# A nanobody interface with a GNAT acetyltransferase

The target is an acetyltransferase (GNAT) family protein from Hyphomicrobiales. Its site combines several helices with neighboring loops, offering aromatic, charged and backbone groups. All structures and binding outcomes here come from a predictive model rather than an experiment.

Target sequence: MPELRPINAAFDRWDDLLELILQSFAYMDPIIDPPSSAKRLTAPLLKDKAAQELGFVVTDGGKLLGCMFCKPEPDSLYIGKFAVHPQAQGRGIGRQLLMAAEEEARSRGLGNLRLETRIELTGNHRRFAGWGFVRTAEKSHPGFERITFIEMRKRLDG

Starting nanobody: QVQLVESGGGLVQAGGSLRLSCTASGRTISNFIMAWFRQAPGKERDRVSAINEDGSYTWYHDSVKGRFTISRDNAKNTVYLQMNSLKPEDTAVYYCAASGPPDSDVFGGITYWGQGTQVTVSS

Folding the sequences together gives this model.
Amino acid sequence: MPELRPINAAFDRWDDLLELILQSFAYMDPIIDPPSSAKRLTAPLLKDKAAQELGFVVTDGGKLLGCMFCKPEPDSLYIGKFAVHPQAQGRGIGRQLLMAAEEEARSRGLGNLRLETRIELTGNHRRFAGWGFVRTAEKSHPGFERITFIEMRKRLDG
Amino acid sequence: QVQLVESGGGLVQAGGSLRLSCTASGRTISNFIMAWFRQAPGKERDRVSAINEDGSYTWYHDSVKGRFTISRDNAKNTVYLQMNSLKPEDTAVYYCAASGPPDSDVFGGITYWGQGTQVTVSS
């Protein structure tokens, strides 16, 4: 059974985690502009990110199948680097990560989940909408006049 | 699984046109970012063009902008590359690619590749 765990001080699989993130996001490279910031990510940078944010991994039989990094904000929990291994699709791992993010947000008294996704990735917009997120803002990277990404938020009940 | 079959390649004189087609089976392409790549002999495979799931956004390599047009017909499960004003430098095997999650549960993607179709542009 896939097992979700927070990333703690004992975690040492940084190269494997980096590979998971890079493999999971590679599908967007043909279409997005500007390029993904994940392409500049390194194992040391990922370790630093995990020291400053709430990291979670999903494993099965020792294999990393998914991850996310969460950051508390005044009224929301921000979710980034939300990745499911391409060959682990259809096993409910994304849903498992989302449920963990919701529980983490509730334990902190935060009323929303928040994420950002590229304007070009309309499949992801539909998927997040199916999980209860709504588009709440349109934004641009520095140097772009057009909209390049959107904010989506999910309000948590109770 | 997605299976991709390219067609429409061939020999054409410089300045001519070809239209490549890539037809998918196994799943609808409506869930995939579709792309064309090409590989000339002795060179790495290069991205030529891409189109997002609903066709609202396209991308072109600078070397083909204004000459090539990508389009998709999700009802026919087919993506096209219209190639105009062809140059000898466009000579390559052209590959269709489908990138995205294999189903609706969801983050990260896999790329499926076609077998390729040869385009040869003579001077």

Numbering is sequential along each chain, not an antibody scheme. Residues belong to the nanobody unless marked as the target's. Each variant is built from and compared with the working design, the best so far.

## CDR2 and the middle of CDR3

Problem: How does E53D+V106G compare with the starting nanobody?

Solution: It ranks higher and becomes the working design. In CDR2, D53 keeps the hydrogen bond to target T122, adding one to the target G123 backbone and a salt bridge with target R126. The shorter acid may position its charge better. In CDR3, G106 gives up valine's packing against target W131. Neither mutation can be credited alone.

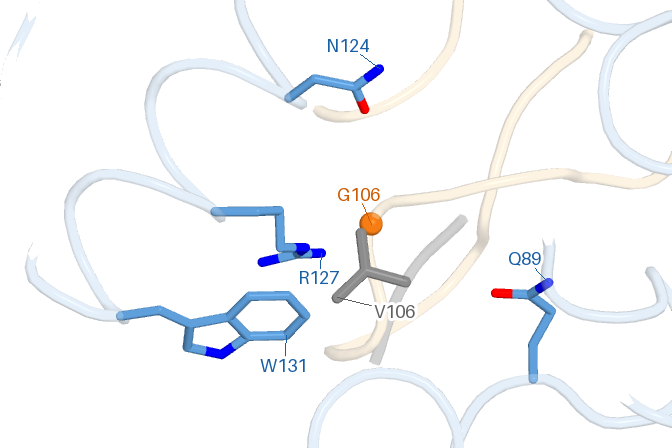
V106G is shown with the old side chain gray, the new residue orange, and target Q89, N124, R127 and W131 blue. Throughout, dashed lines are the polar contacts of just the one model drawn; a bond that most other predictions lack is treated as absent in the text.

Problem: What does I33F+G106E do?

Solution: Predicted affinity decreases. In CDR1, F33 retains target Y27 and I31 and adds target L121. E106 hydrogen-bonds to the target G92–G94 backbone, whereas glycine only grazes the site. A50 loses target P30, but the contacts do not clearly explain the decline.

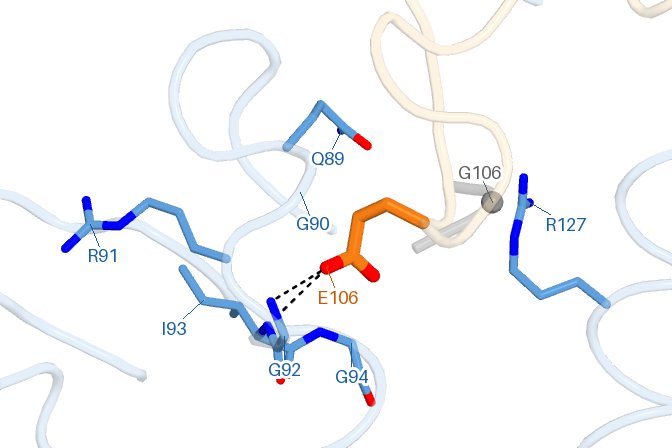
G106E appears with target Q89–G94 and R127.

Problem: How does D53T+Y57L+G106L fare?

Solution: The calculation strongly disfavors it. L57 keeps tyrosine's contacts with target I119 and E120, and L106 reaches target F128 and W131. Neutral T53 still bonds to target T122 but loses target G123 and R126, a plausible cost.

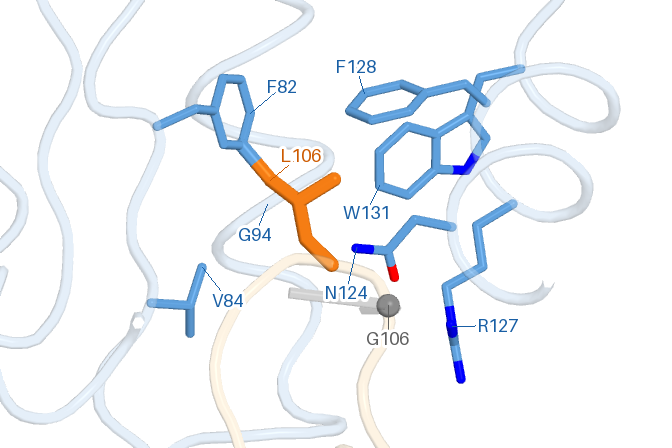
G106L is drawn with target residues including F128 and W131.

Problem: Where does D54Y+P102H+S104E rank?

Solution: It ranks lower. Y54 gains a hydrogen bond to target R126, while neighboring D53 loses its bond to target G123. H102 trades target Q89 for target Y27 and makes a backbone hydrogen bond to target R127, an interaction position 104 loses. The rearrangement may cost more than it adds.

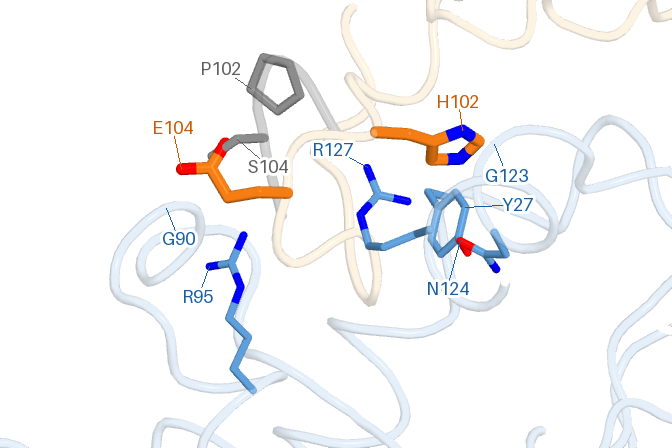
P102H+S104E is shown near target Y27 and R127, with the old binder overlaid on the new pose.

## Around target Y27, P30 and P86

Problem: What follows from A50L+I110L?

Solution: Predicted affinity decreases sharply, and the model cannot place the nanobody reliably. In the working design, A50 rests against target P30 and I31, and I110 against target P86. Leucine may crowd position 50, though the altered branching at 110 could also matter.

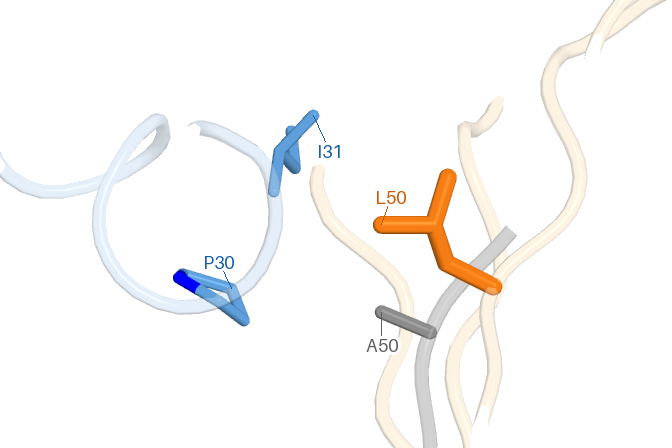
A50L is pictured with target P30 and I31.

Problem: How does the calculation treat S99R+I110A?

Solution: It is strongly disfavored, leaving the binding geometry uncertain. A long, charged arginine replaces the serine beside target Y27, and alanine shortens the side chain that meets target P86. Either burying charge or losing packing might be responsible.

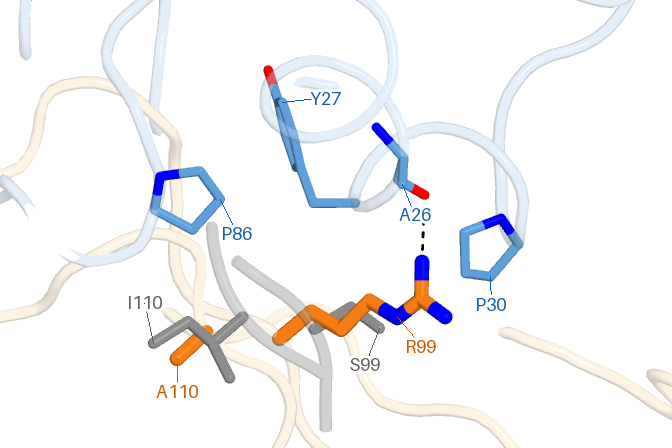
S99R+I110A appears with target A26, Y27, P30 and P86.

Problem: What is the effect of I33L+G106S+G109V?

Solution: It is computed to be very unfavorable, and no dependable pose emerges. I33 normally lies against target Y27 and I31, while both glycines only skim the target. Replacing them might restrict CDR3's backbone, but no reliable new contacts support a specific explanation.

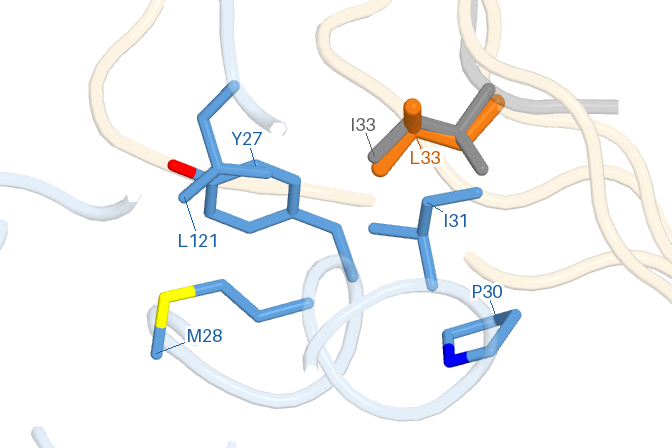
I33L is shown with target Y27, M28, P30, I31 and L121.

## CDR2 and the flanks of CDR3

Problem: How does Y57F+S99F+I110V compare?

Solution: Predicted affinity increases, and all three mutations enter the working design. F57 keeps target I119 and E120 without the hydroxyl. F99 extends serine's contact with target Y27 to target P30, plausibly covering these rings better. The smaller V110 only brushes target P86. Elsewhere, D105 gains contacts with target G90 and R91. The mutations' separate contributions are unresolved.

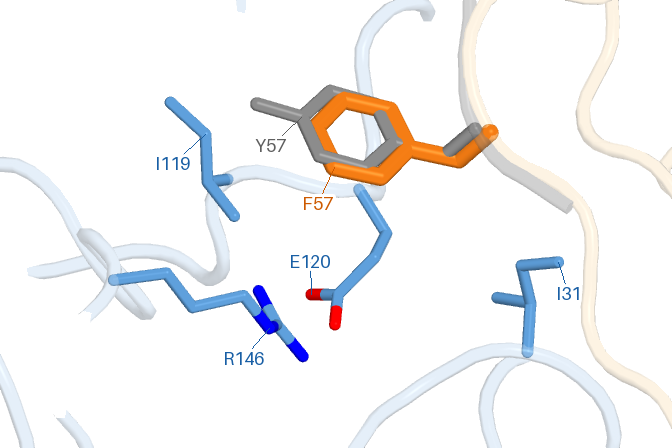
Y57F is drawn with target I31, I119, E120 and R146.

Problem: What happens with I51V+T111I?

Solution: The variant ranks lower. Position 51 grazes target I31 either way, and position 111 has no consistent partner. Their own contacts explain little, although P102 loses target G123 and F107 loses target Y27, suggesting an indirect effect.

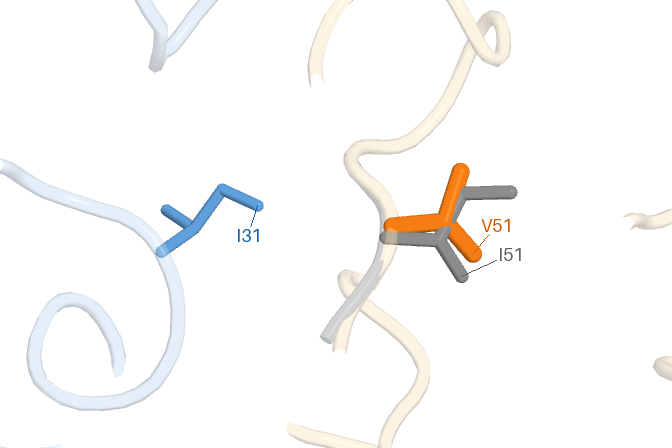
I51V appears beside target I31.

Problem: Where does F57Y+P102D land?

Solution: It ranks far lower. Tyrosine preserves packing with target I119 and E120, but D102 loses proline's contacts with target G123 and R127. D103 and D105 also lose hydrogen bonds, so removing proline or adding another acid may reshape CDR3.

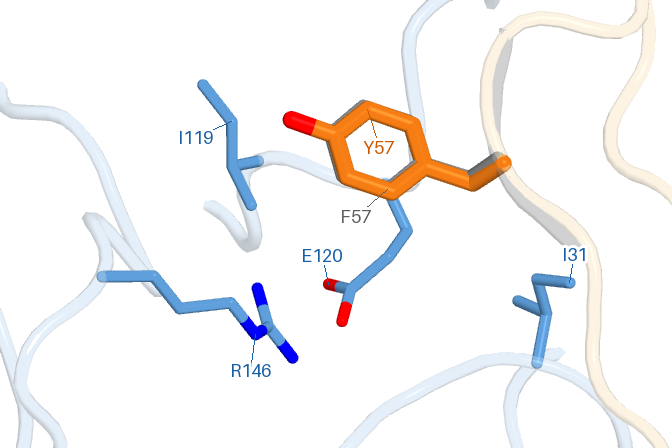
F57Y is pictured with target I31, I119, E120 and R146.

Problem: And F57I+P102T?

Solution: This pair is computed to be unfavorable. I57 retains target I119 and E120, while T102 exchanges target G123 and R127 for target Y27. D105 loses its backbone bond to target G94, again suggesting that proline helps organize the loop.

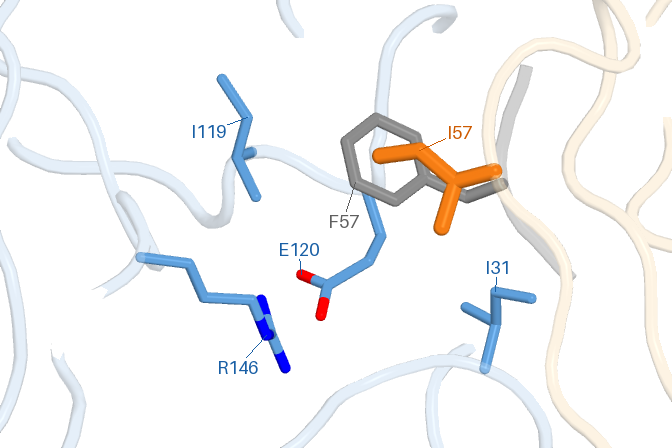
F57I is shown with target I31, I119, E120 and R146.

Problem: What does I51N+D53E+V110Q do?

Solution: Predicted affinity decreases greatly. Positions 51 and 110 remain marginal contacts. E53 bonds to target T122 but loses target G123 and R126, suggesting that length matters as well as charge. The new polar residues may also disturb the nanobody's own packing, and F107 loses target R127 and W131.

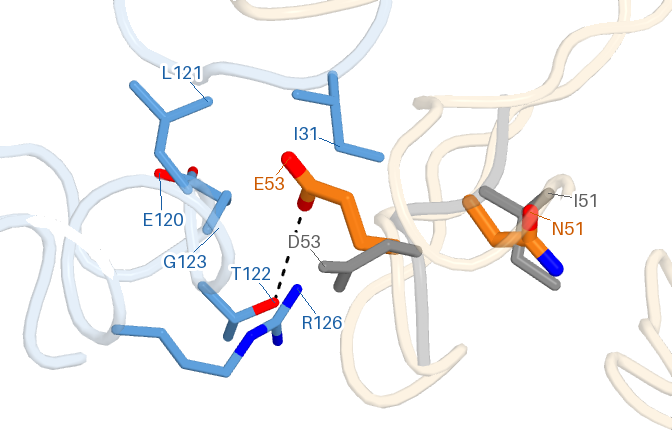
D53E+I51N appears with target residues including I31, T122, G123 and R126.

## Along the CDR3 and CDR2 loops

Problem: How does F107W+G108M fare?

Solution: It is strongly disfavored by the calculation. F107 nestles among target Y27, F82, F128 and W131, whereas W107 merely skirts target P86 and Q87. M108 meets target Q23, H85 and P86 but loses glycine's backbone bond to target Q89. Added bulk at either position may keep the ring out of its aromatic pocket.

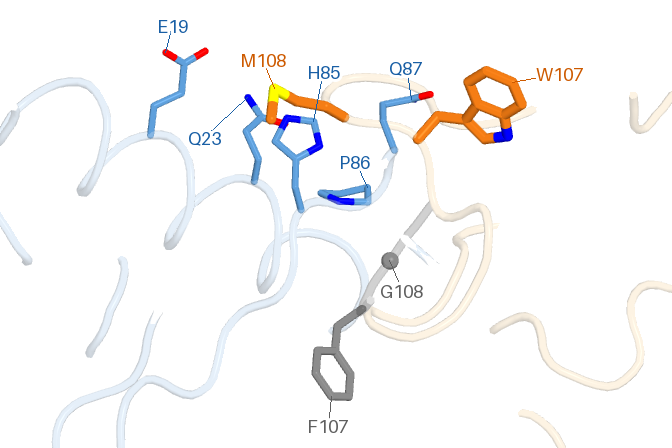
F107W+G108M is drawn near target Q23, H85, P86 and Q87, with the old binder overlaid on the new pose.

Problem: What results from D53L+F57L?

Solution: The variant ranks much lower, with no trustworthy placement. Leucine cannot reproduce D53's polar bonds to target T122, G123 and R126, and position 57 loses the ring facing target I119 and E120. The polar loss is a plausible cause, though it is not isolated.

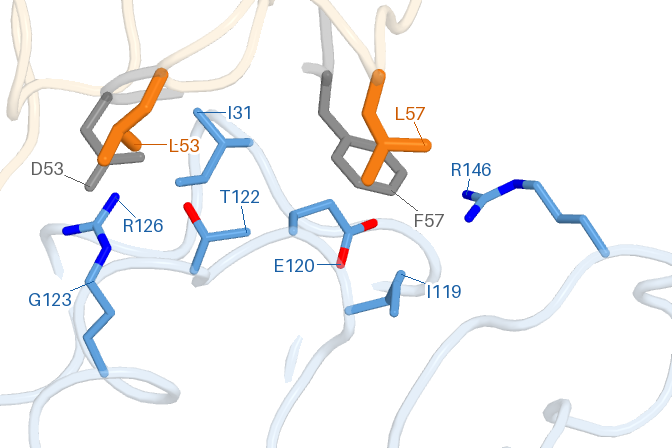
D53L+F57L is shown with target residues including I119, E120, T122 and R126.

Problem: How does D105H+G108F compare?

Solution: Predicted affinity decreases. D105 hydrogen-bonds to the target backbone at R91, G92 and G94, while H105 makes no lasting contact. Backbone NH groups probably suit a carboxylate better. F108 lies against target P86 and Q89 but forfeits glycine's backbone bond, and F107 loses target F82.

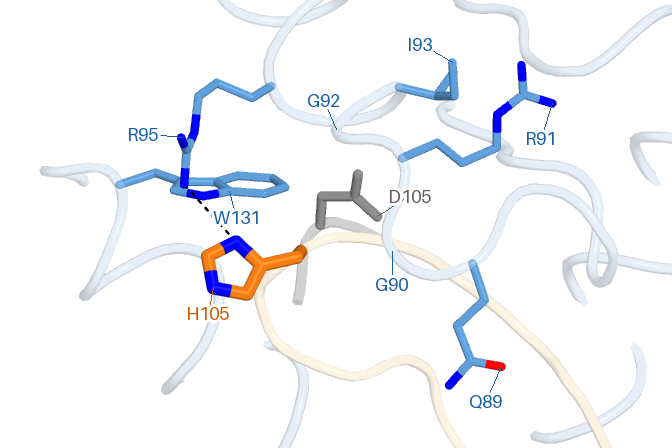
D105H appears with target Q89–I93, R95 and W131.

Problem: What is the effect of P101G+D103G?

Solution: It is computed to be favorable and becomes the working design. Position 101 has no persistent target contact before or after. G103 gives up packing with target Q89 but keeps the backbone bond to target R127. These contacts do not explain the gain, though glycine may let CDR3 settle with less strain.

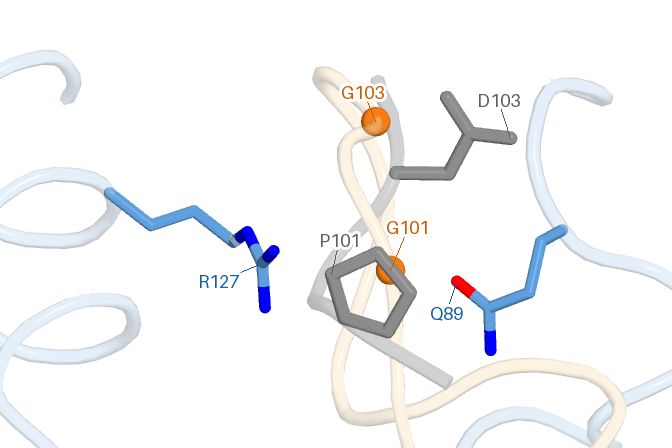
P101G+D103G is pictured with target Q89 and R127.

## The whole interface

The best design carries E53D+Y57F+S99F+P101G+D103G+V106G+I110V. It ranks far higher than the start, and its interface is predicted with confidence.

Final sequence: QVQLVESGGGLVQAGGSLRLSCTASGRTISNFIMAWFRQAPGKERDRVSAINDDGSFTWYHDSVKGRFTISRDNAKNTVYLQMNSLKPEDTAVYYCAAFGGPGSDGFGGVTYWGQGTQVTVSS

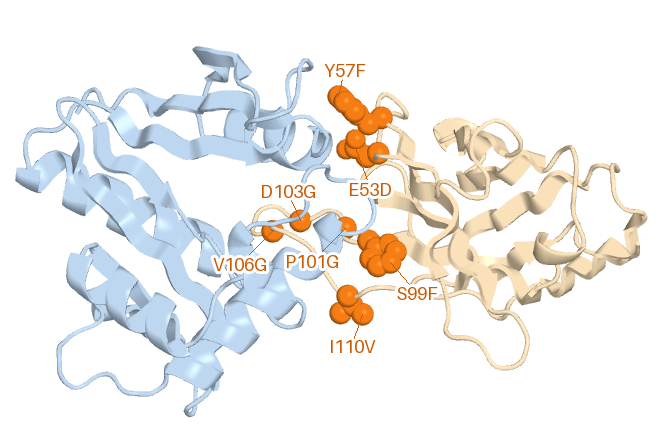
The final complex shows the target in pale blue and the nanobody in pale orange, with side chains that differ from the start as orange spheres.

Because every variant combines mutations, preferences at single positions are inferences. The predictions favor two short acids: D53 against target T122, G123 and R126, and D105 against the target G90–G94 backbone. They also favor phenylalanine at 107 among target F82, F128 and W131, at 99 over target Y27 and P30, and at 57 beside target I119 and E120. I33, framework R47 and small A50 complete the patch spanning target Y27 to I31.

Within CDR3, the predictions favor keeping P102, with glycines at 101, 103, 106, 108 and 109. They disfavor variants that lengthen or neutralize D53, replace D105, or add bulk at 50 or 106–109, even where the larger side chain makes new contacts.